Nanobody variants against a GIY-YIG domain-containing protein

The target is a GIY-YIG domain-containing protein from Pseudomonadota.

Target sequence: MSWYLYLLECRGGSLYTGISNNVEKRYAAHVAGKGARYTRSFPPERIALVLEFADKGEALRAELAVKAMSAAQKRAWLAAQAISPANQSAQ

Starting nanobody, numbered sequentially rather than by an antibody scheme: DVQLVESGGGLVQPGGSLRLSCAASGFTSSLEYMGWFRQAPGKEREFIGAINVDSGSTFYAVSVKGRFTISRDNSKNTLYLQMNSLRPEDTAVYYCAAAEKFAFFESGYDYWGQGTLVTVSS

Co-folded model of the target and the binder:
Amino acid sequence: MSWYLYLLECRGGSLYTGISNNVEKRYAAHVAGKGARYTRSFPPERIALVLEFADKGEALRAELAVKAMSAAQKRAWLAAQAISPANQSAQ
Amino acid sequence: DVQLVESGGGLVQPGGSLRLSCAASGFTSSLEYMGWFRQAPGKEREFIGAINVDSGSTFYAVSVKGRFTISRDNSKNTLYLQMNSLRPEDTAVYYCAAAEKFAFFESGYDYWGQGTLVTVSS
């Protein structure tokens, strides 16, 4: 149905990028050390950003684009987007 | 070259609805995405959502989930933003933008309109 791009803020200040059709479940897996090798080593501390896509293909294109960004570019983007509490309402 | 002209902004009460239009003209055949941004006073320009002009597939920032809808008419030259359940926090200048490649952040968009002001106030 809907697909989501999400960014996690991890221990040490780094950002992890992923996509999922269920961000809450995927986040819980990351917190439990069952999500990815990176987040097992650097556990997530919060969900920093979520975008909702009607199409998985577009979510995958977005994931690729975000993973090509520098840490500084990602931080600038989060500052522009992470103003509203409603960013927390994604599934 | 591509020109984008927004219209439909104005004053609306909280809870109200408003539909913005963006007329695209010029050489538009290279565009892959069209989208909407907004800039509230004293803030950075925020991405709202976009549409793939070929497939019609949309994506949105979660801040407008369920309230805003992006569509494009059959002529493929006019982009719409339907805004429902408006809140004072939605007050901003709204910009239409277009990109030749996938983009969801400001620097990824190649063409910009001049903006149309939406004020949500009682």
């Amino acid at each position: 149905m809907s697909w989501y791009l999400y960014l996690l803020e991890c221990r040490g200040g780094s950002l992890y990028t992923g996509i999922s059709n269920n961000v809450e479940k995927r986040y819980a897996a990351h917190v439990a050390g069952k999500g990815a090798r990176y987040t097992r080593s650097f556990p997530p501390e919060r969900i920093a950003l979520v975008l909702e896509f009607a199409d998985k293909g577009e979510a995958l294109r977005a994931e690729l684009a975000v993973k090509a960004m520098s840490a500084a570019q990602k931080r600038a983007w989060l500052a522009a987007q992470a103003i509203s509490p409603a960013n927390q309402s994604a599934q | 070259d591509v020109q984008l002209v927004e219209s439909g902004g104005g004053l609306v009460q909280p809870g109200g609805s408003l539909r913005l239009s963006c007329a695209a003209s010029g050489f538009t055949s290279s565009l892959e995405y069209m989208g909407w941004f907004r800039q509230a006073p004293g803030k950075e320009r925020e991405f709202i959502g976009a549409i793939n002009v070929d497939s019609g597939s949309t994506f949105y920032a979660v801040s407008v989930k369920g309230r805003f809808t992006i569509s494009r008419d059959n002529s493929k030259n006019t982009l719409y933003l339907q805004m429902n359940s408006l809140r004072p926090e939605d007050t901003a200048v709204y910009y239409c933008a277009a990109a030749e490649k996938f983009a969801f952040f400001e620097s990824g968009y190649d063409y910009w309109g001049q903006g149309t002001l939406v004020t949500v106030s009682s």

All structures and binding effects below are computed rather than measured, and only experiments could confirm them.

1. E32Q replaces an acid in the nanobody's CDR1 with an amide of similar size. In the starting design, which serves as the parent, E32 forms a salt bridge with target R61. The substitution is predicted to be neutral, so the parent stays. Q32 makes no lasting contact with the target, and neighboring binder residue Y33 stops resting against R61. Neither that packing nor the salt bridge seems to contribute much.

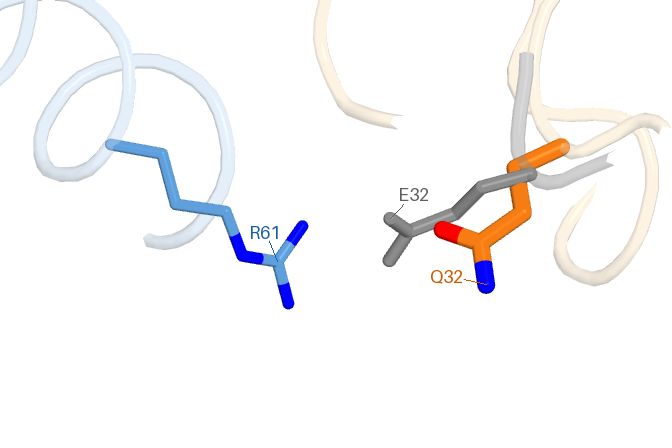
Close-up of E32Q with target R61, showing the old side chain in gray, the new one in orange and the target in blue. In every panel, a dashed line is a polar contact in that particular model; the text follows the consensus of the predictions, so the two can differ.

2. F102W enlarges a CDR3 ring that lies against target F53, R61, A62 and A65. The predicted effect is deleterious, and F102 is retained. The variant cannot be placed reliably on the target, so its contacts are unknown. One possibility is that the bulkier indole fits poorly on the helix surface around A62 and A65.

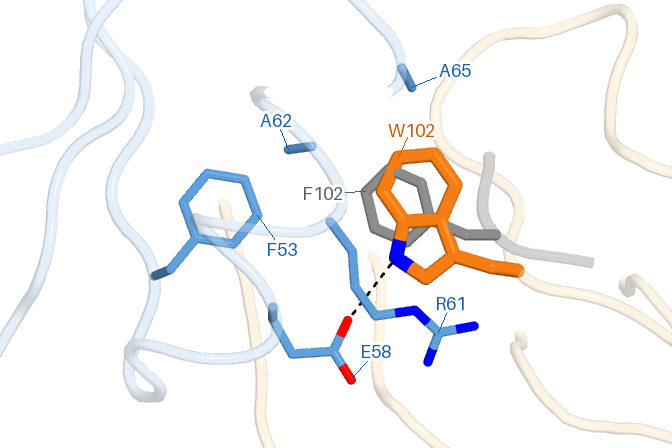
F102W with target residues F53, E58, R61, A62 and A65.

3. Y33Q puts a flexible amide in place of a CDR1 tyrosine that both hydrogen-bonds to and packs against target E58 and R61. This is predicted to be deleterious and is not kept. No dependable bound arrangement emerges. Glutamine can form hydrogen bonds too, but it presumably lacks the reach and the flat surface that tyrosine offers these helix residues.

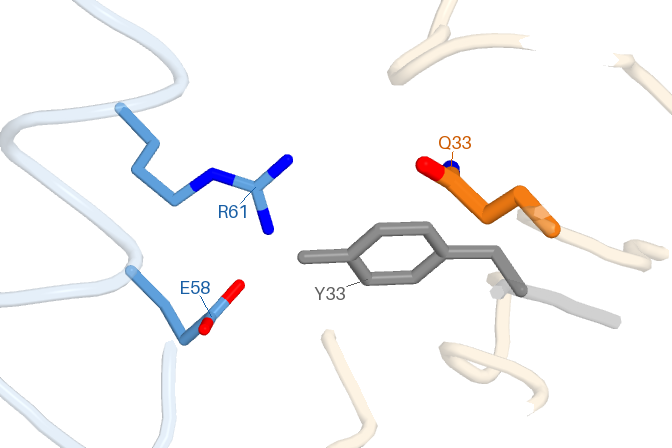
Y33Q shown beside target E58 and R61.

4. Y33R gives the same position, where tyrosine engages target E58 and R61, a long and positively charged side chain. The prediction is deleterious, leaving the parent unchanged. How this variant would sit on the target is uncertain. Arginine could in principle pair with E58, but it would also bring a like charge close to R61 and give up the aromatic ring.

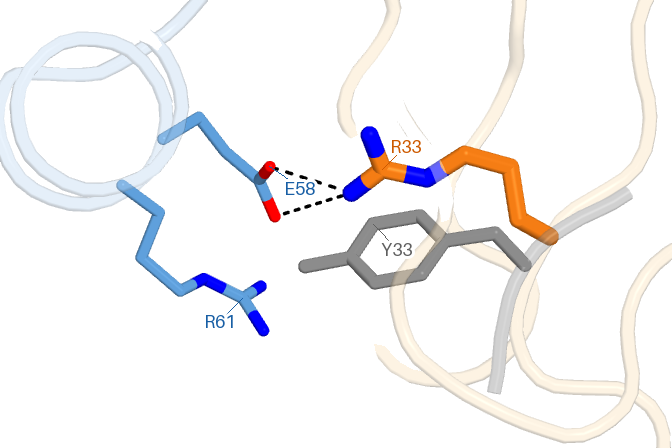
Y33R shown beside target E58 and R61.

5. E32Y exchanges the CDR1 glutamate that pairs with target R61 for a large aromatic residue. It is predicted to be deleterious, so E32 stays. The modelled complex is too uncertain to read contacts from. Because glutamine removes the same charge without an evident penalty, the bulk or shape of tyrosine is a likelier cause than the missing salt bridge.

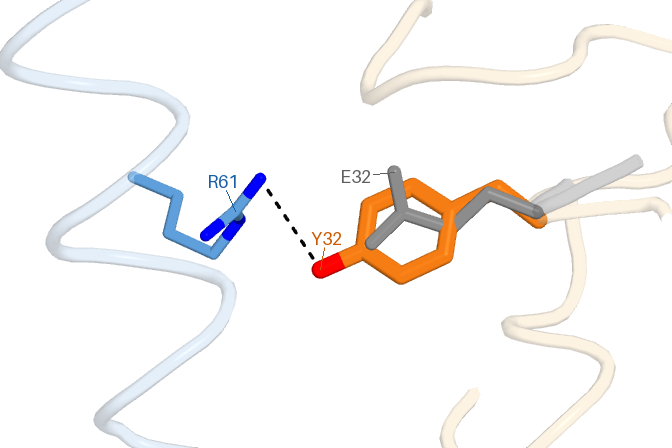
Close-up of E32Y and target R61.

6. F104L swaps a CDR3 phenylalanine for a smaller, branched hydrophobic residue. The ring sits in a nonpolar patch formed by target L51, A65, V66 and W77. The substitution is predicted to be strongly beneficial, and this variant becomes the parent. L104 keeps L51 and W77, gives up A65 and V66, and reaches A62. Elsewhere, binder K65 gains a salt bridge with target E52 and binder F105 meets target V66, while binder F102 loses touch with target F53. Leucine probably fits the patch more comfortably, letting the surrounding interface settle.

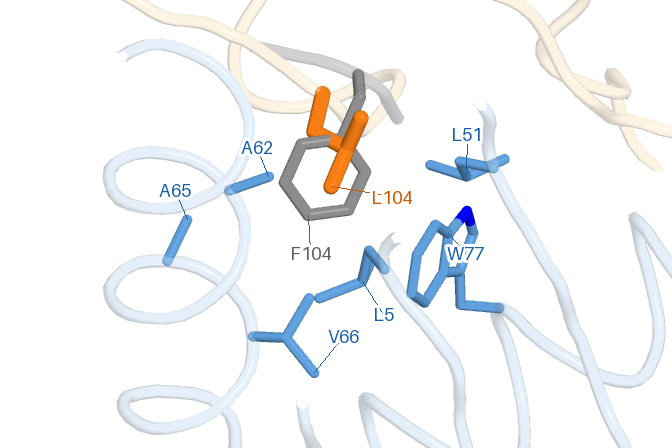
F104L among target residues L5, L51, A62, A65, V66 and W77.

7. F105Y adds a hydroxyl to the next CDR3 ring, which in the new parent contacts target A65, V66, M69 and W77. The variant comes out as deleterious in the prediction and is set aside. Y105 retains only M69 and W77. Binder L104 gains a backbone hydrogen bond to W77, but the salt bridge from binder K65 to target E52 disappears. The added length and polarity may be hard to accommodate on this hydrophobic surface.

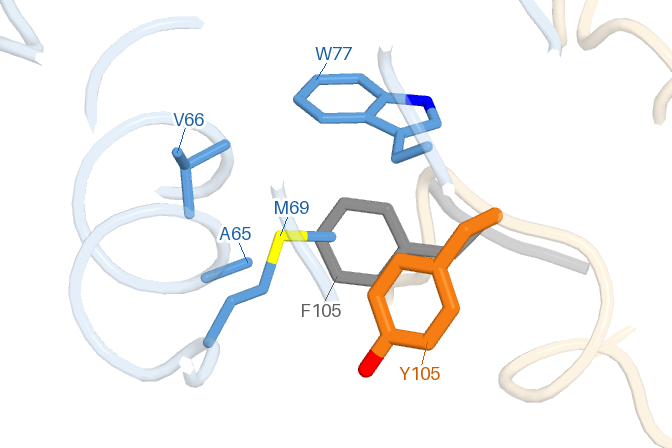
F105Y with target A65, V66, M69 and W77.

8. Y33R is now made in the F104L background, where Y33 hydrogen-bonds to target E58 and R61 and leans on E58. Here it is predicted to be strongly deleterious, and tyrosine remains. Once more, no trustworthy binding geometry is found. The likely reading is that a positive charge cannot replace a ring and hydroxyl that suit acidic and basic neighbors alike.

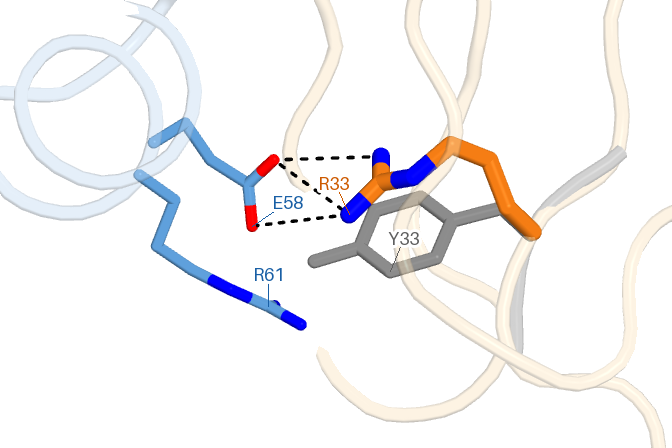
Y33R in the F104L background, with target E58 and R61.

9. Y33Q, on the same parent, removes the ring lying against target E58 and the hydroxyl available to E58 and R61. A strongly deleterious effect is predicted, so the variant is dropped. Q33 has no persistent partner on the target. Binder K65 loses both its packing and its salt bridge with target E52, and target L51 is now touched by binder F47 instead of L104. These distant changes suggest that Y33 helps hold the whole nanobody in position.

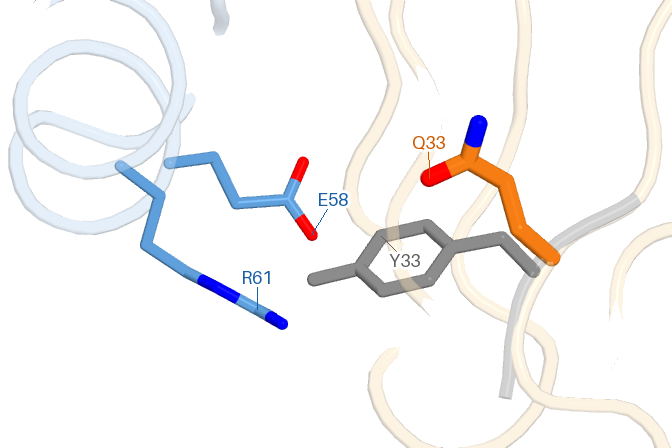
Y33Q in the F104L background, with target E58 and R61.

10. F105L replaces the CDR3 ring that covers target A65, V66, M69 and W77 with a compact aliphatic side chain. This is predicted to be beneficial, and F104L/F105L becomes the parent. L105 touches just M69 and W77. Tyrosine keeps those same partners with the opposite outcome, so the contacts alone do not explain the gain. A smaller, fully nonpolar residue may simply sit there with less strain.

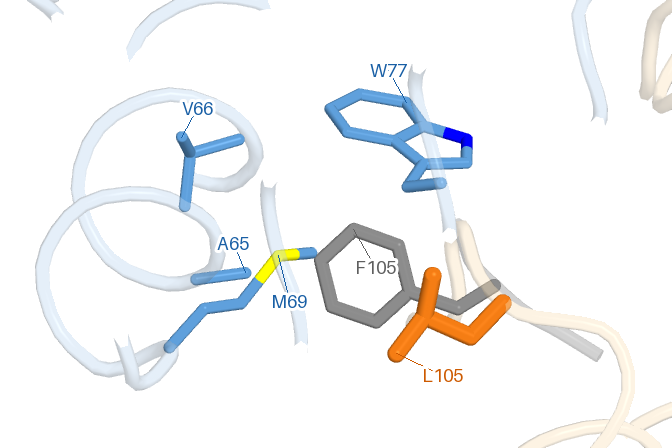
F105L with target A65, V66, M69 and W77.

11. F59T introduces a small, polar, beta-branched residue in CDR2, where phenylalanine rests against F53 on a target strand. The predicted effect is deleterious, and the parent keeps F59. T59 still touches F53. Binder E32 regains its salt bridge with target R61, which this parent lacks, and target L51 trades its contact with binder V62 for one with F47. Threonine generally suits strands, but it probably cannot match the broad contact between aromatic rings.

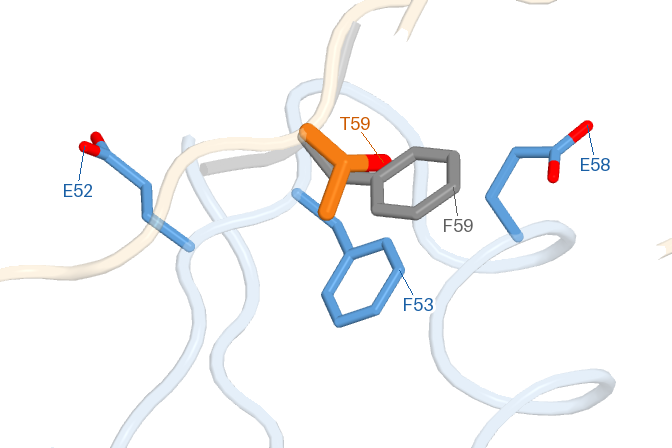
F59T near target E52, F53 and E58.

12. F59L removes the same ring from beside target F53 while keeping the position hydrophobic. It is predicted to be strongly deleterious and is not carried forward. L59 also contacts F53, and the salt bridge from binder E32 to target R61 again appears. Taken with threonine, this suggests that the flat aromatic shape matters more than hydrophobicity alone. Why leucine carries the larger penalty is not apparent from the contacts.

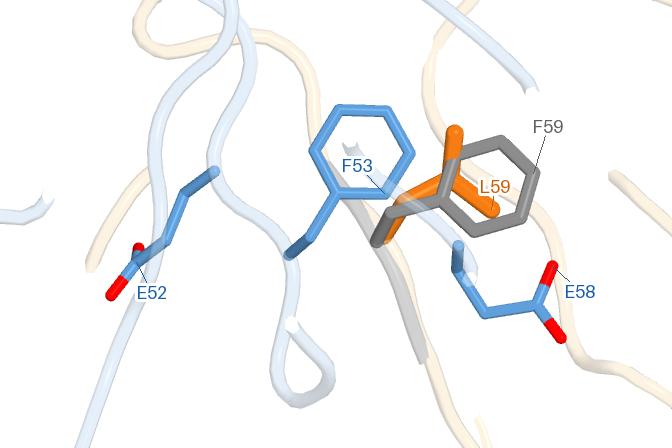
F59L near target E52, F53 and E58.

13. F102W is tested in the F104L/F105L background, where the CDR3 phenylalanine lies over target R61, A62 and A65. The prediction is strongly deleterious, so F102 stays. W102 keeps all of those partners and adds a hydrogen bond to target E58, but binder L104 loses contact with A62. The larger ring may crowd its neighbor off the helix, at a cost that the extra hydrogen bond does not repay.

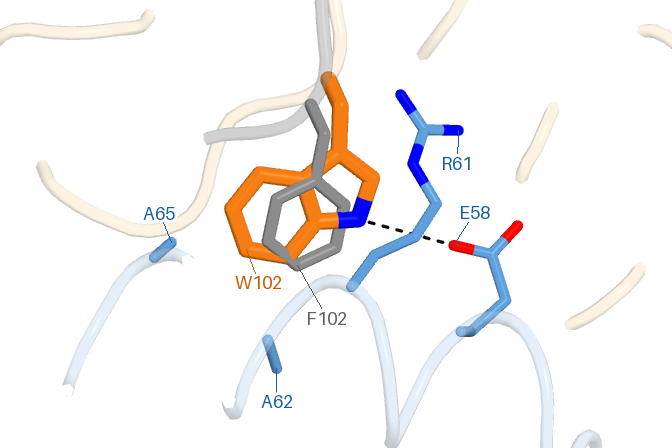
F102W in the F104L/F105L background, with target E58, R61, A62 and A65.

14. L104W places the largest aromatic side chain at a CDR3 position where the parent's leucine now touches target A62 and W77. This variant is predicted to be strongly deleterious and is discarded. It yields no reliable model of the complex. Since leucine also outranks phenylalanine here, limited room between the target's helices is a plausible explanation.

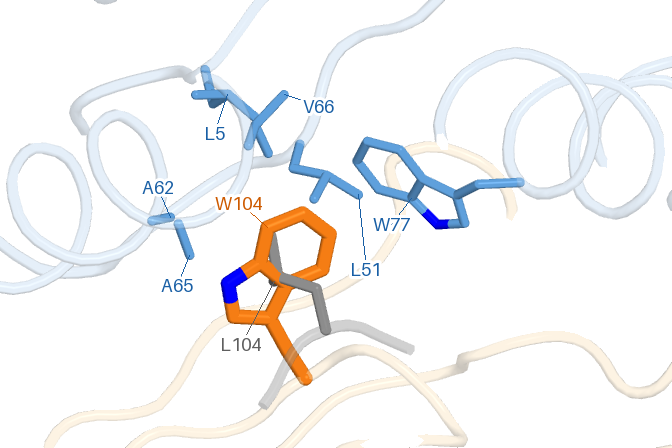
L104W among target residues L5, L51, A62, A65, V66 and W77.

15. L104Q keeps roughly the size of the leucine that meets target A62 and W77, but ends the side chain in a polar amide. The computed effect is strongly deleterious, and leucine is retained. The bound orientation is too doubtful to assign new contacts. Burying an amide among largely nonpolar residues would cost it its hydrogen bonds to water, so the site appears to need hydrophobicity as well as modest size.

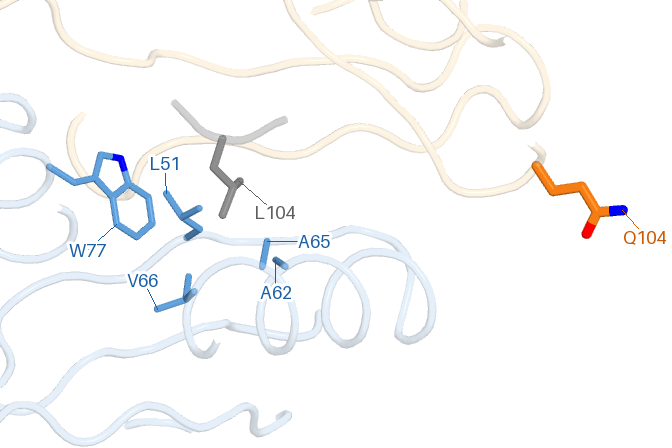
L104Q laid onto the parent's pose, with target L51, A62, A65, V66 and W77.

16. F102V shortens the CDR3 side chain that spans target R61, A62 and A65. It is predicted to be strongly deleterious, and the parent stands. V102 still meets R61 and A62 but no longer reaches A65. Valine seems to cover too little of the helix, whereas tryptophan may take up too much room.

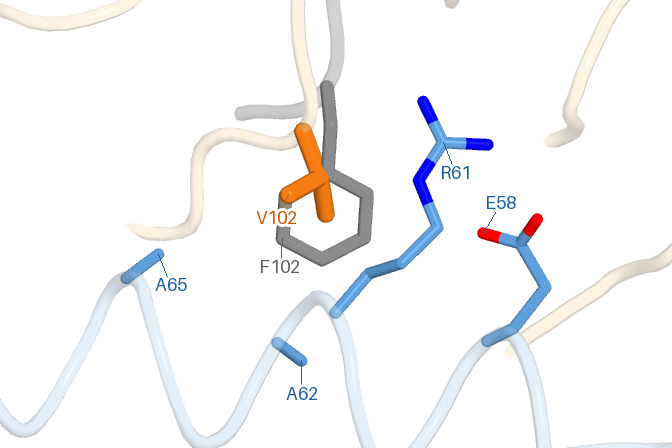
F102V with target E58, R61, A62 and A65.

The best design overall is F104L/F105L. Relative to the starting nanobody, the pair of substitutions is predicted to be strongly beneficial, although the interface is modelled with only moderate confidence.

Final sequence: DVQLVESGGGLVQPGGSLRLSCAASGFTSSLEYMGWFRQAPGKEREFIGAINVDSGSTFYAVSVKGRFTISRDNSKNTLYLQMNSLRPEDTAVYYCAAAEKFALLESGYDYWGQGTLVTVSS

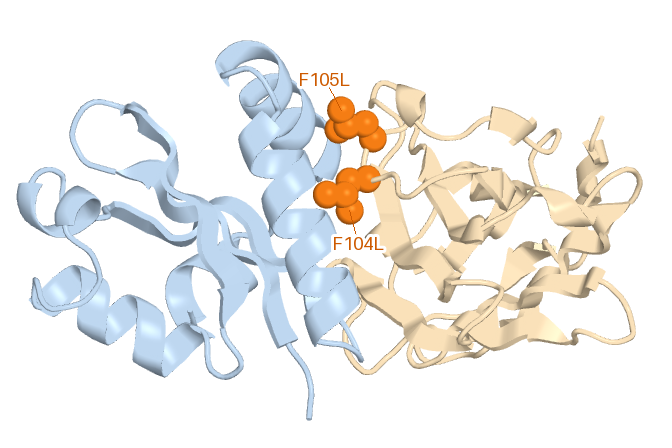
The whole final complex, with the target in pale blue, the nanobody in pale orange and the substituted side chains L104 and L105 as orange spheres.

For this target, the predictions favor a hydrophobic CDR3 whose side chains are closely matched in size to the helical surface. Binder F102 covers target R61, A62 and A65, L104 meets A62 and W77, and L105 meets M69 and W77. Phenylalanine is preferred at 102, while leucine ranks above the aromatic residues tried at 104 and 105. Outside CDR3, the favored residues are tyrosine at 33, which hydrogen-bonds to target E58 and R61, and phenylalanine at 59, against target F53. The charge at binder position 32 appears dispensable.

The final model also pairs the backbones of binder T58, Y60 and V62 with those of target A54, E52 and V50. Further hydrogen bonds join binder N52, K65 and F47 to target E58, Y4 and Q81, respectively, the last involving backbone, and binder E44 and E46 rest against target A80 and Q81. None of these binder positions is varied here, so their side-chain preferences remain open.

The predictions argue against extra bulk at 32, 102 or 104, polar groups at 104 or 105, a short side chain at 102, and removal of the ring at 33 or 59. They also caution against judging a variant by a new hydrogen bond or salt bridge, since several gain one and still rank below their parent. On this surface, they favor nonpolar side chains of suitable size and shape, with Y33 kept in place beside the target's charged residues.